# Editing a nanobody against a Sphingomonadales Hpt domain

The surface this nanobody covers is a helical patch on an Hpt domain-containing protein from Sphingomonadales. It combines a cluster of leucines with several arginines and a stretch of small residues, glycine and serine.

Target sequence: MALVRPSASSRRCAMQDVDQQRIAQLLTLLGEERLLALGEQFAAALRDLPTQPPAHIGEILHRLKGSAASLGFPGIAGHLAAAEIGDYQLPQLAGHADGIAPCLLAAIHEASRQR

Starting nanobody (VHH, 126 residues): QVQLVESGGGLVQAGGSLRLSCAASGRTSSINAMGWFRQAPGKEREIVGAILVNLDFPYYADSVRGRVTISRDYAQNTVYLQMNSLKPEDTAVYYCAALASDNLDDLKSDGGYDYWGQGTQVTVSS

In silico complex, binder last:
């Protein structure tokens, strides 16, 4: 592909807990561009967690938990569940944001190779 | 058990717009997608579009390219289908449906959806 890949997204996926089957399904439904856009929105929401008002944090964590599982990040969904009950810190959650795009790209590449 | 009630159907002139609503009640926490289907006279029921609930992301069938928008009101458990630039070919009964399956391969097929509304008639006059 002569298309330029985003250089910030070229790093390899460091996460071991990515749902490859779910990401492959999303790739088929949405295409690569829209799937990466969802990943960017999710990563941005993770980055914003430490700055959210305390009155809203519970609803935000609950919603992001569902989003993480549905996007194919069950490990992050587990961390969000722990954060809902105070057993995981918001800055650590935000620290996962930079890994989202590389892991989606890796899973997209794997799905394309197998198909 | 989930109940779905459509509203907003009616008669509209070609080129016009219409917004359909689908109010969901019951055990809605088990729903992974909300879909809109339509069935024209003498034709098979077909998907118009769907929204992936946990990603808040819509999918649209090619047949409605650029003319529809699906959105949600979380507070009222309601999904909307905004249809613009309506054509006589859009005349159909429109159904809201809910997918409880976690298998996204079921998204486009009416046979994969677990709950259905009664339907609302949309008639587009020329």
């Amino acid at each position: 592909m002569a298309l330029v890949r985003p250089s910030a997204s070229s790093r390899r996926c460091a996460m071991q807990d990515v749902d490859q089957q779910r990401i492959a399904q999303l790739l088929t439904l949405l295409g690569e561009e829209r799937l990466l856009a969802l990943g960017e929105q999710f990563a941005a929401a993770l980055r914003d967690l430490p700055t959210q008002p305390p009155a809203h944090i519970g609803e935000i964590l609950h919603r992001l938990k569902g989003s993480a599982a549905s996007l194919g990040f069950p490990g992050i969904a587990g961390h969000l569940a722990a954060a809902e009950i105070g057993d995981y810190q918001l800055p650590q959650l935000a620290g996962h944001a930079d890994g989202i795009a590389p892991c989606l790209l890796a899973a997209i590449h794997e799905a394309s190779r197998q198909r | 058990q989930v109940q779905l009630v459509e509203s907003g159907g009616g008669l509209v002139q070609a080129g016009g717009s219409l917004r359909l609503s689908c109010a969901a009640s019951g055990r809605t926490s088990s729903i992974n997608a909300m879909g809109w289907f339509r069935q024209a006279p003498g034709k098979e029921r077909e998907i118009v579009g769907a929204i992936l609930v946990n990603l808040d992301f819509p999918y649209y069938a090619d047949s409605v390219r650029g003319r529809v928008t699906i959105s949600r009101d979380y507070a009222q458990n309601t999904v909307y289908l905004q249809m613009n630039s309506l054509k006589p070919e859009d005349t159909a009964v429109y159904y809201c449906a809910a997918l409880a399956s976690d298998n996204l391969d079921d998204l486009k097929s009416d046979g994969g959806y677990d709950y259905w509304g009664q339907g609302t008639q949309v008639t587009v006059s020329s």

Residues are numbered sequentially along each chain, without an antibody numbering scheme. All structures and binding effects here are computed, and none has been checked by experiment.

In the starting model, the binder's CDR2 places N54 against target G66, S67 and S70, L55 among target L26, L38, S67, S70 and L71, and F57 against target L30, R34 and L38. From CDR3, D102 forms a salt bridge with target R22, N103 hydrogen-bonds to Q25, L104 touches R22, L26 and L29, and L107 also meets L29. Framework residue Y74 rests on target R63.

Each step edits the template, meaning the best design so far, and is compared with it. Edits always refer to binder positions.

## Step 1: N32E

N32E, in CDR1, is predicted to strengthen binding. The asparagine has no steady contact with the target, whereas the glutamate forms a salt bridge with target R22. Glutamate is longer and negatively charged, so it probably turns an idle position into a useful partner for that arginine. The gain comes even though binder Y74 loses its contact with target R63. E32 is carried forward in the template.

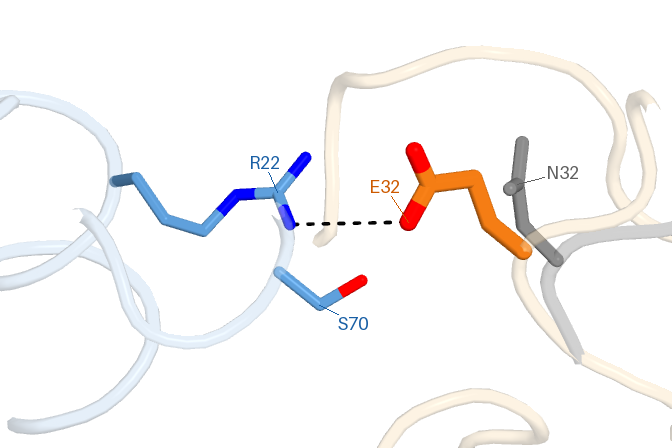
N32E with target R22 and S70, showing the old side chain in gray, the new one in orange and target residues in blue. Each close-up shows one of several predicted models, with close polar atoms joined by dashes; the text goes by what most predictions agree on, which may be fewer bonds.

## Step 2: N54A and F57K

With N54A and F57K together in CDR2, predicted affinity decreases. A54 keeps the contact with target G66 and the backbone hydrogen bond to S67, but a methyl group cannot replace asparagine's hydrogen bond to S70. K57 still lies against target L30 and L38 but loses R34, whose positive charge would tend to repel a lysine. Either edit could be responsible, and neither is kept.

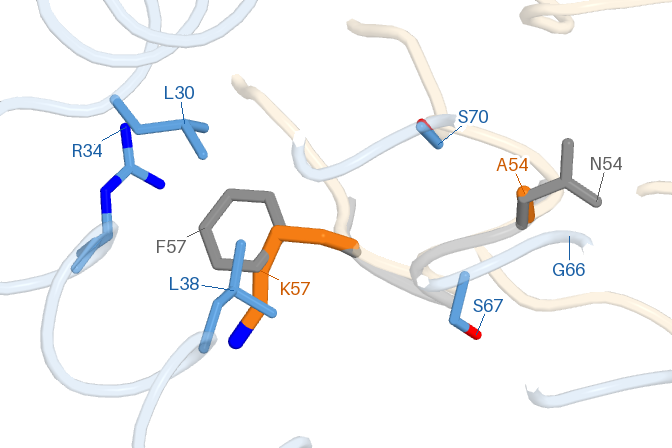
N54A and F57K with target L30, R34, L38, G66, S67 and S70.

## Step 3: N54D

N54D is predicted to weaken binding. Aspartate has nearly the shape of asparagine and preserves the contacts with target G66 and S67, but the hydrogen bond to S70 disappears. Nearby, binder L55 loses target L26, while binder Y59 picks up target L29. Exchanging a neutral amide for a charged group that cannot donate a hydrogen bond may unsettle the loop on this template. N54 stays.

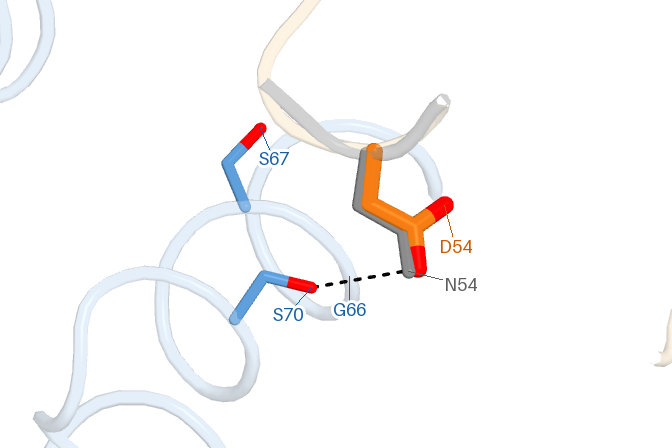
N54D with target G66, S67 and S70.

## Step 4: N54S

Computed binding also goes down with N54S. Serine retains the contact with target G66 and the backbone bond to S67, and again the bond to S70 is missing. A hydroxyl can form hydrogen bonds, but this one sits on a shorter side chain and may not reach the right spot. The template is unchanged.

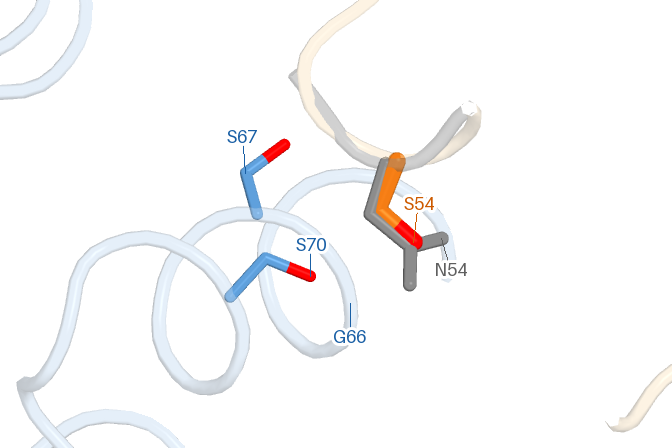
N54S with target G66, S67 and S70.

## Step 5: L55S

L55S, in CDR2, is predicted to weaken binding sharply. In the template, the leucine nestles among target L26, S67, S70 and L71. With serine, the model cannot place the binder reliably, so there are no new contacts to interpret. The likely reason is that a small polar side chain leaves the nonpolar surface of those target leucines uncovered. L55 is retained.

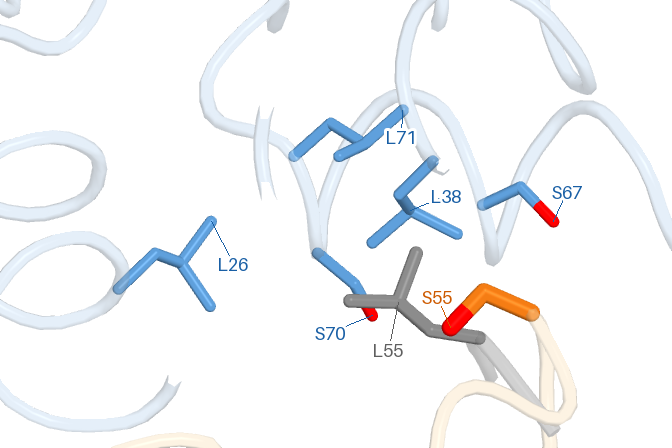
L55S with target L26, L38, S67, S70 and L71.

## Step 6: F57E

The F57E variant is predicted to bind more tightly. Phenylalanine lies against target L30, R34 and L38, and glutamate keeps all of these contacts while adding a salt bridge to R34. Its methylene groups can apparently serve the leucines well enough while the carboxylate pairs with the arginine. A position that looks hydrophobic can suit a charged residue when an opposite charge borders the patch. E57 joins E32 in the template.

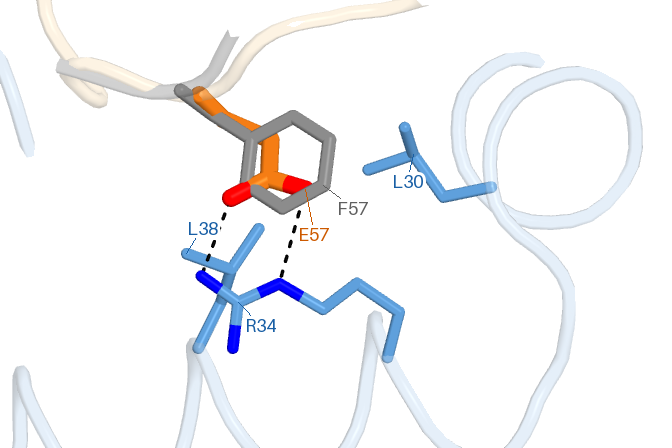
F57E with target L30, R34 and L38.

## Step 7: D105N

D105N, in CDR3, leaves predicted affinity essentially unchanged. The aspartate rests against target Q25, which the asparagine only grazes. Target L29 also changes partners, losing binder L104 and gaining binder L52. D105 has no salt bridge to give up, which may be why removing its charge matters so little. The template keeps D105.

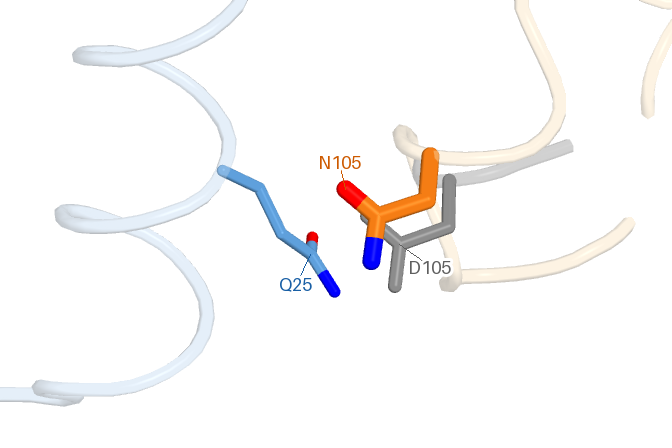
D105N with target Q25.

## Step 8: N54L

N54L is expected to reduce affinity. Leucine touches target G66 and S70 and keeps the backbone bond to S67, but it cannot hydrogen-bond through its side chain. Filling the space with a nonpolar group of similar size seems a poor substitute for the amide on this glycine- and serine-lined surface. The edit is dropped.

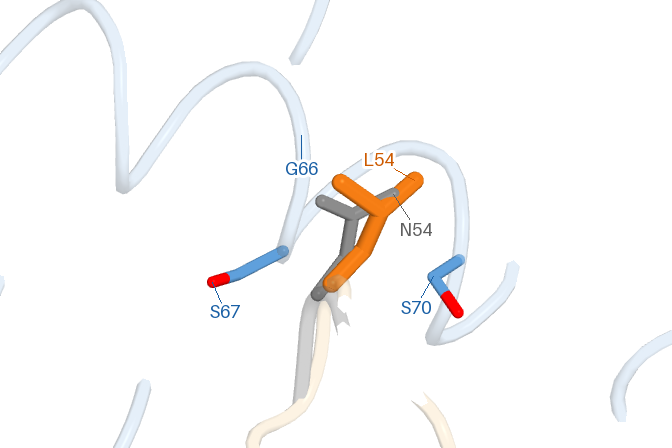
N54L with target G66, S67 and S70.

## Step 9: N54D

N54D, now on the template containing E57, makes little difference to computed binding. As in step 3, aspartate keeps target G66 and S67 and gives up the hydrogen bond to S70. This time, though, binder L55 does not lose target L26. The E57 salt bridge may help the loop tolerate the edit, but that is an inference. Losing the S70 bond evidently does not always carry a predicted cost. With nothing gained, N54 remains.

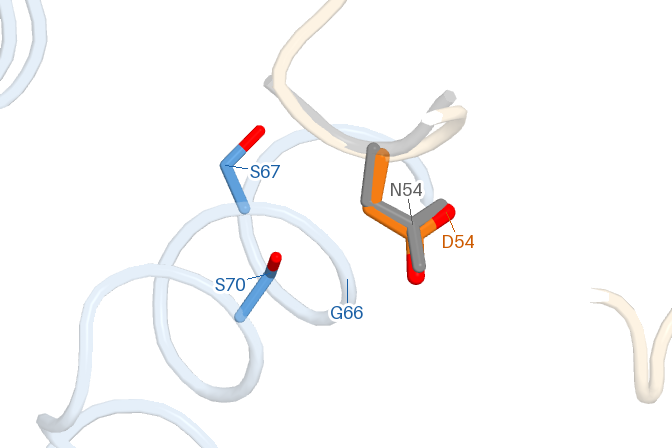
N54D with target G66, S67 and S70.

## Step 10: E57L

Predicted affinity decreases steeply with E57L. Leucine keeps only target L30, giving up L38 along with both the packing and the salt bridge at R34. New contacts from binder L55 to target L38 and from binder Y74 to target R63 do not compensate. Taken with step 6, this suggests that position 57 benefits from spanning the patch and pairing with R34, and that hydrophobicity alone is not enough. E57 stays.

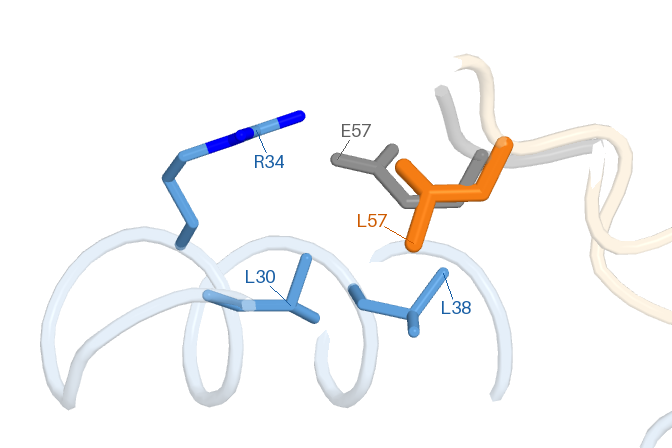
E57L with target L30, R34 and L38.

## Step 11: L55K and L104F

Combining L55K in CDR2 with L104F in CDR3 is expected to reduce affinity greatly. In the template, L55 contacts target L26, S67, S70 and L71, while L104 contacts R22, Q25, L26 and L29. The variant has no dependable bound arrangement. Lysine would bring a charge into a partly nonpolar site, and phenylalanine might crowd its neighbors, but the two effects cannot be separated. Both leucines are kept.

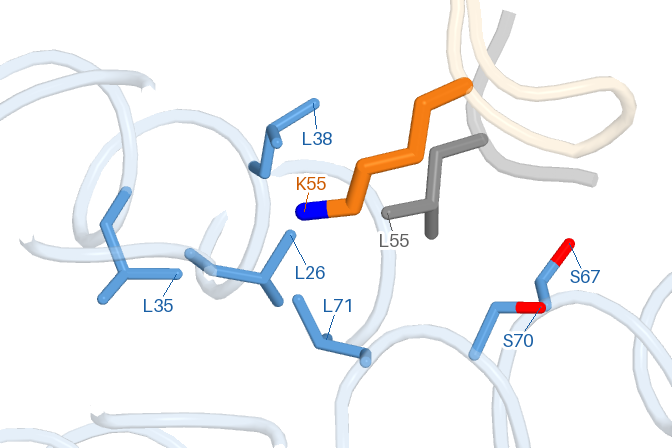
L55K, overlaid on the earlier design's pose, with target L26, L35, L38, S67, S70 and L71.

## Step 12: S29F

Computed binding holds roughly level with S29F in CDR1. Neither the serine nor the phenylalanine makes steady contact with the target, so the aromatic ring has no apparent partner there. The edit is not adopted at this step.

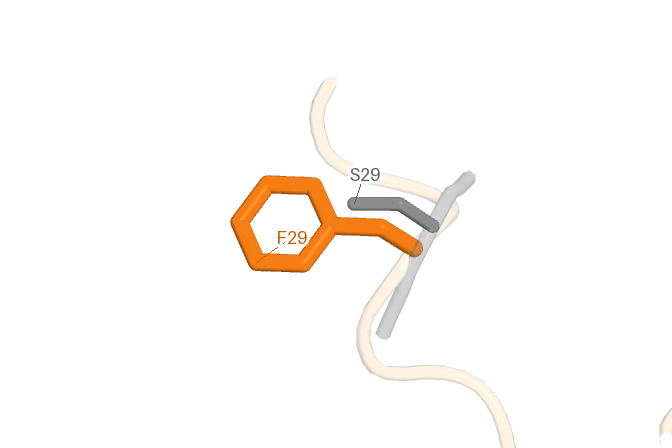
S29F, with no target residue close enough to be drawn.

## Step 13: L52G

The L52G variant is predicted to bind far more weakly. This CDR2 leucine only brushes target L26, yet with glycine the model finds no convincing placement for the binder. So slight a contact does not explain the size of the loss. L52 may support the loop that presents N54, L55 and E57, and glycine would both remove that support and loosen the backbone. L52 remains in the template.

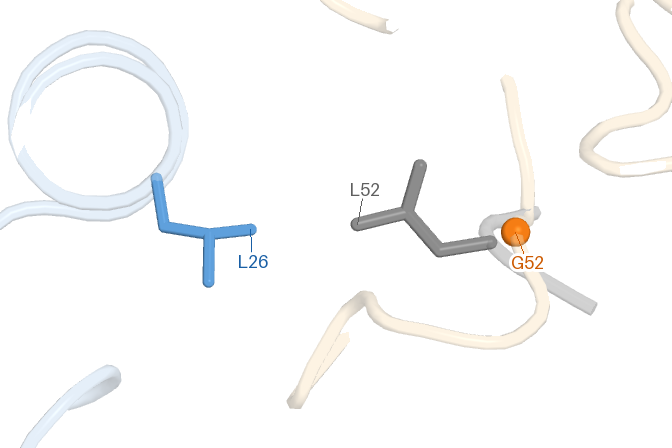
L52G, overlaid on the earlier design's pose, with target L26.

## Step 14: S29F and V53W

S29F in CDR1 and V53W in CDR2 are together expected to enhance affinity. Neither position steadily touches the target, before or after. The only new contact is elsewhere, with binder Y74 returning to target R63.

S29F alone did little on this same template, which points to V53W, either by itself or in cooperation with F29. The tryptophan might adjust how the loops sit, but the contacts do not establish a mechanism. Both edits enter the template.

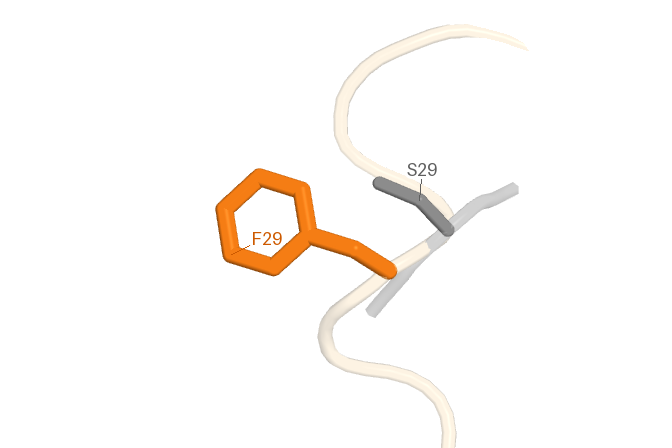
S29F, with no target residue near enough to be shown.

## Step 15: L107N

Computed binding goes down markedly with L107N in CDR3. The leucine lies against target L29, and the asparagine variant yields no trustworthy pose. The two side chains are similar in size, so the loss of nonpolar character is the likely problem, whether at that contact or within the loop itself. L107 is kept.

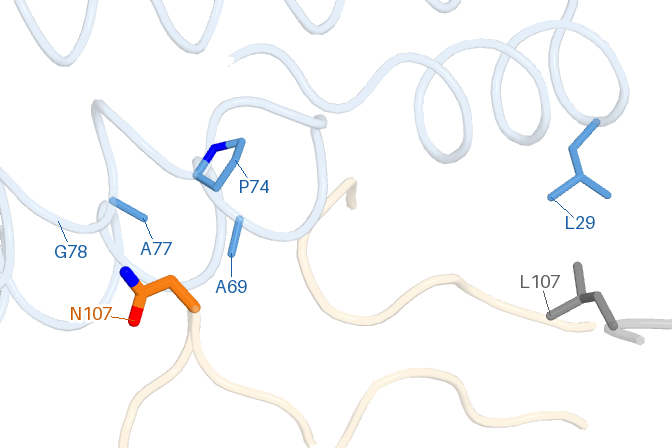
L107N, overlaid on the earlier design's pose, with target L29, A69, P74, A77 and G78.

## Step 16: N54T

N54T is predicted to weaken binding. Threonine preserves the contact with target G66, the backbone bond to S67 and the hydrogen bond to S70, and even adds a hydrogen bond to the G66 backbone. However, binder L55 loses target L26. The branched side chain may shift the loop at its neighbor's expense, so an extra hydrogen bond need not mean a better interface. The template retains N54.

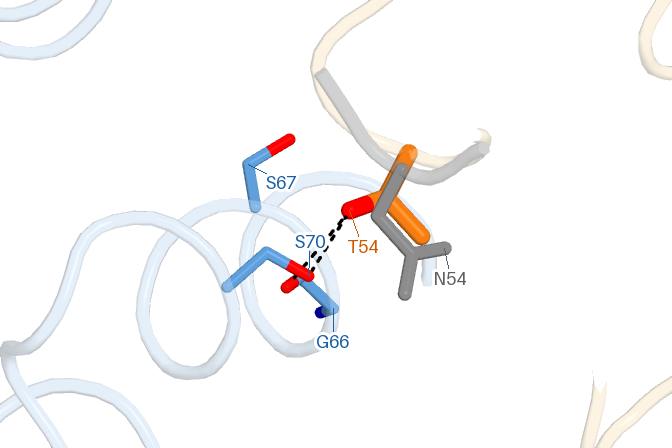
N54T with target G66, S67 and S70.

## Step 17: D105N

On the template containing F29 and W53, D105N again has no appreciable effect on predicted affinity. As before, the contact with target Q25 fades to a light touch. The agreement across two templates suggests that neither this contact nor the charge contributes much. D105 stays.

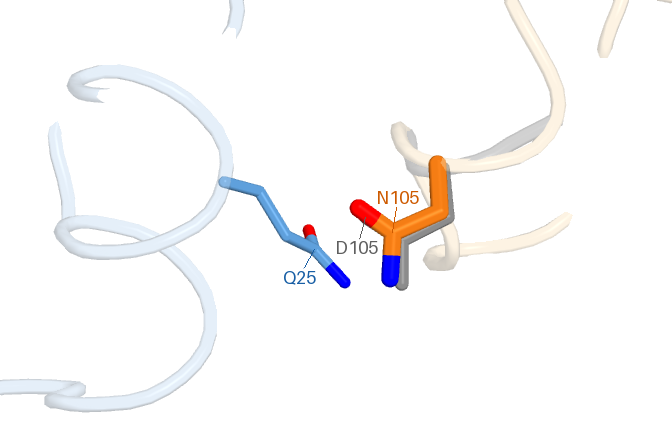
D105N with target Q25.

## Step 18: N54T and D105L

The design with N54T and D105L is predicted to bind more weakly. T54 makes the same contacts as in step 16, and binder L55 again loses target L26. L105 extends from target Q25 to T28 and L29, and binder K108 also reaches L29, while binder L104 loses Q25. N54T alone already lowers computed binding, so the most one can say of D105L is that its wider contact does not rescue the pair. Neither edit is kept.

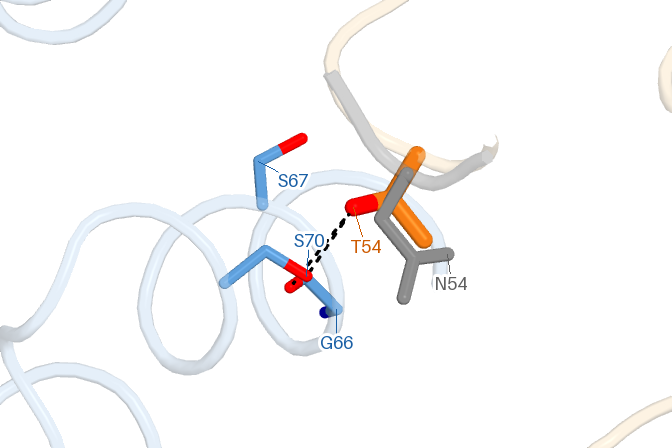
N54T with target G66, S67 and S70.

## The resulting design

The best design overall is the template from step 14, carrying S29F, N32E, V53W and F57E. It is predicted to bind far more tightly than the starting nanobody, and its interface is modeled with confidence.

Final sequence: QVQLVESGGGLVQAGGSLRLSCAASGRTFSIEAMGWFRQAPGKEREIVGAILWNLDEPYYADSVRGRVTISRDYAQNTVYLQMNSLKPEDTAVYYCAALASDNLDDLKSDGGYDYWGQGTQVTVSS

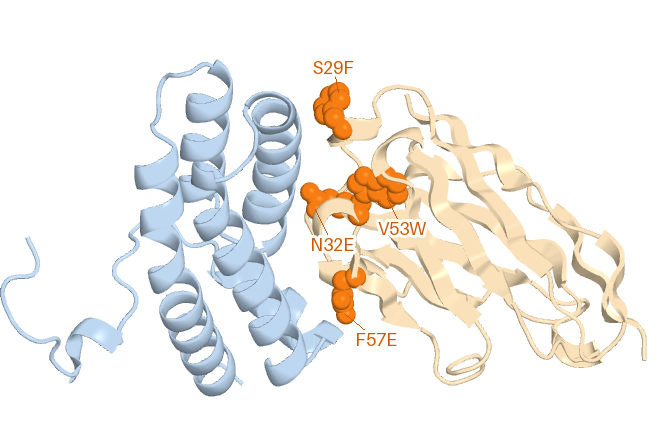
The whole final complex, with the target in pale blue, the binder in pale orange and side chains that differ from the start as orange spheres.

## What this target wants from a binder

The predictions favor nonpolar contacts with the target's leucines, flanked by acidic residues that meet its arginines. Glutamate at binder position 32 pairs with target R22, and glutamate at 57 pairs with R34 while covering L30 and L38. Leucine is a poor replacement at 57.

Leucine is favored at binder positions 55 and 107, facing target L26 and L71 in the first case and L29 in the second. It is also favored at 52, possibly as loop support. Binder L104 contacts target R22, Q25 and L26, but was never edited alone. At 54, asparagine is the most dependable choice against target G66, S67 and S70, with aspartate matching it on only one template.

Binder D102, N103 and Y74 complete the interface at target R22, Q25 and R63, though their importance is untested. So is the effect of binder R72 lying near the like-charged target R63. Position 105 tolerates aspartate or asparagine, and W53 with F29 is favored despite no steady target contact.

The predictions argue against small or polar replacements for the leucines at 52, 55 and 107, and against adding a contact at the cost of a neighbor's packing.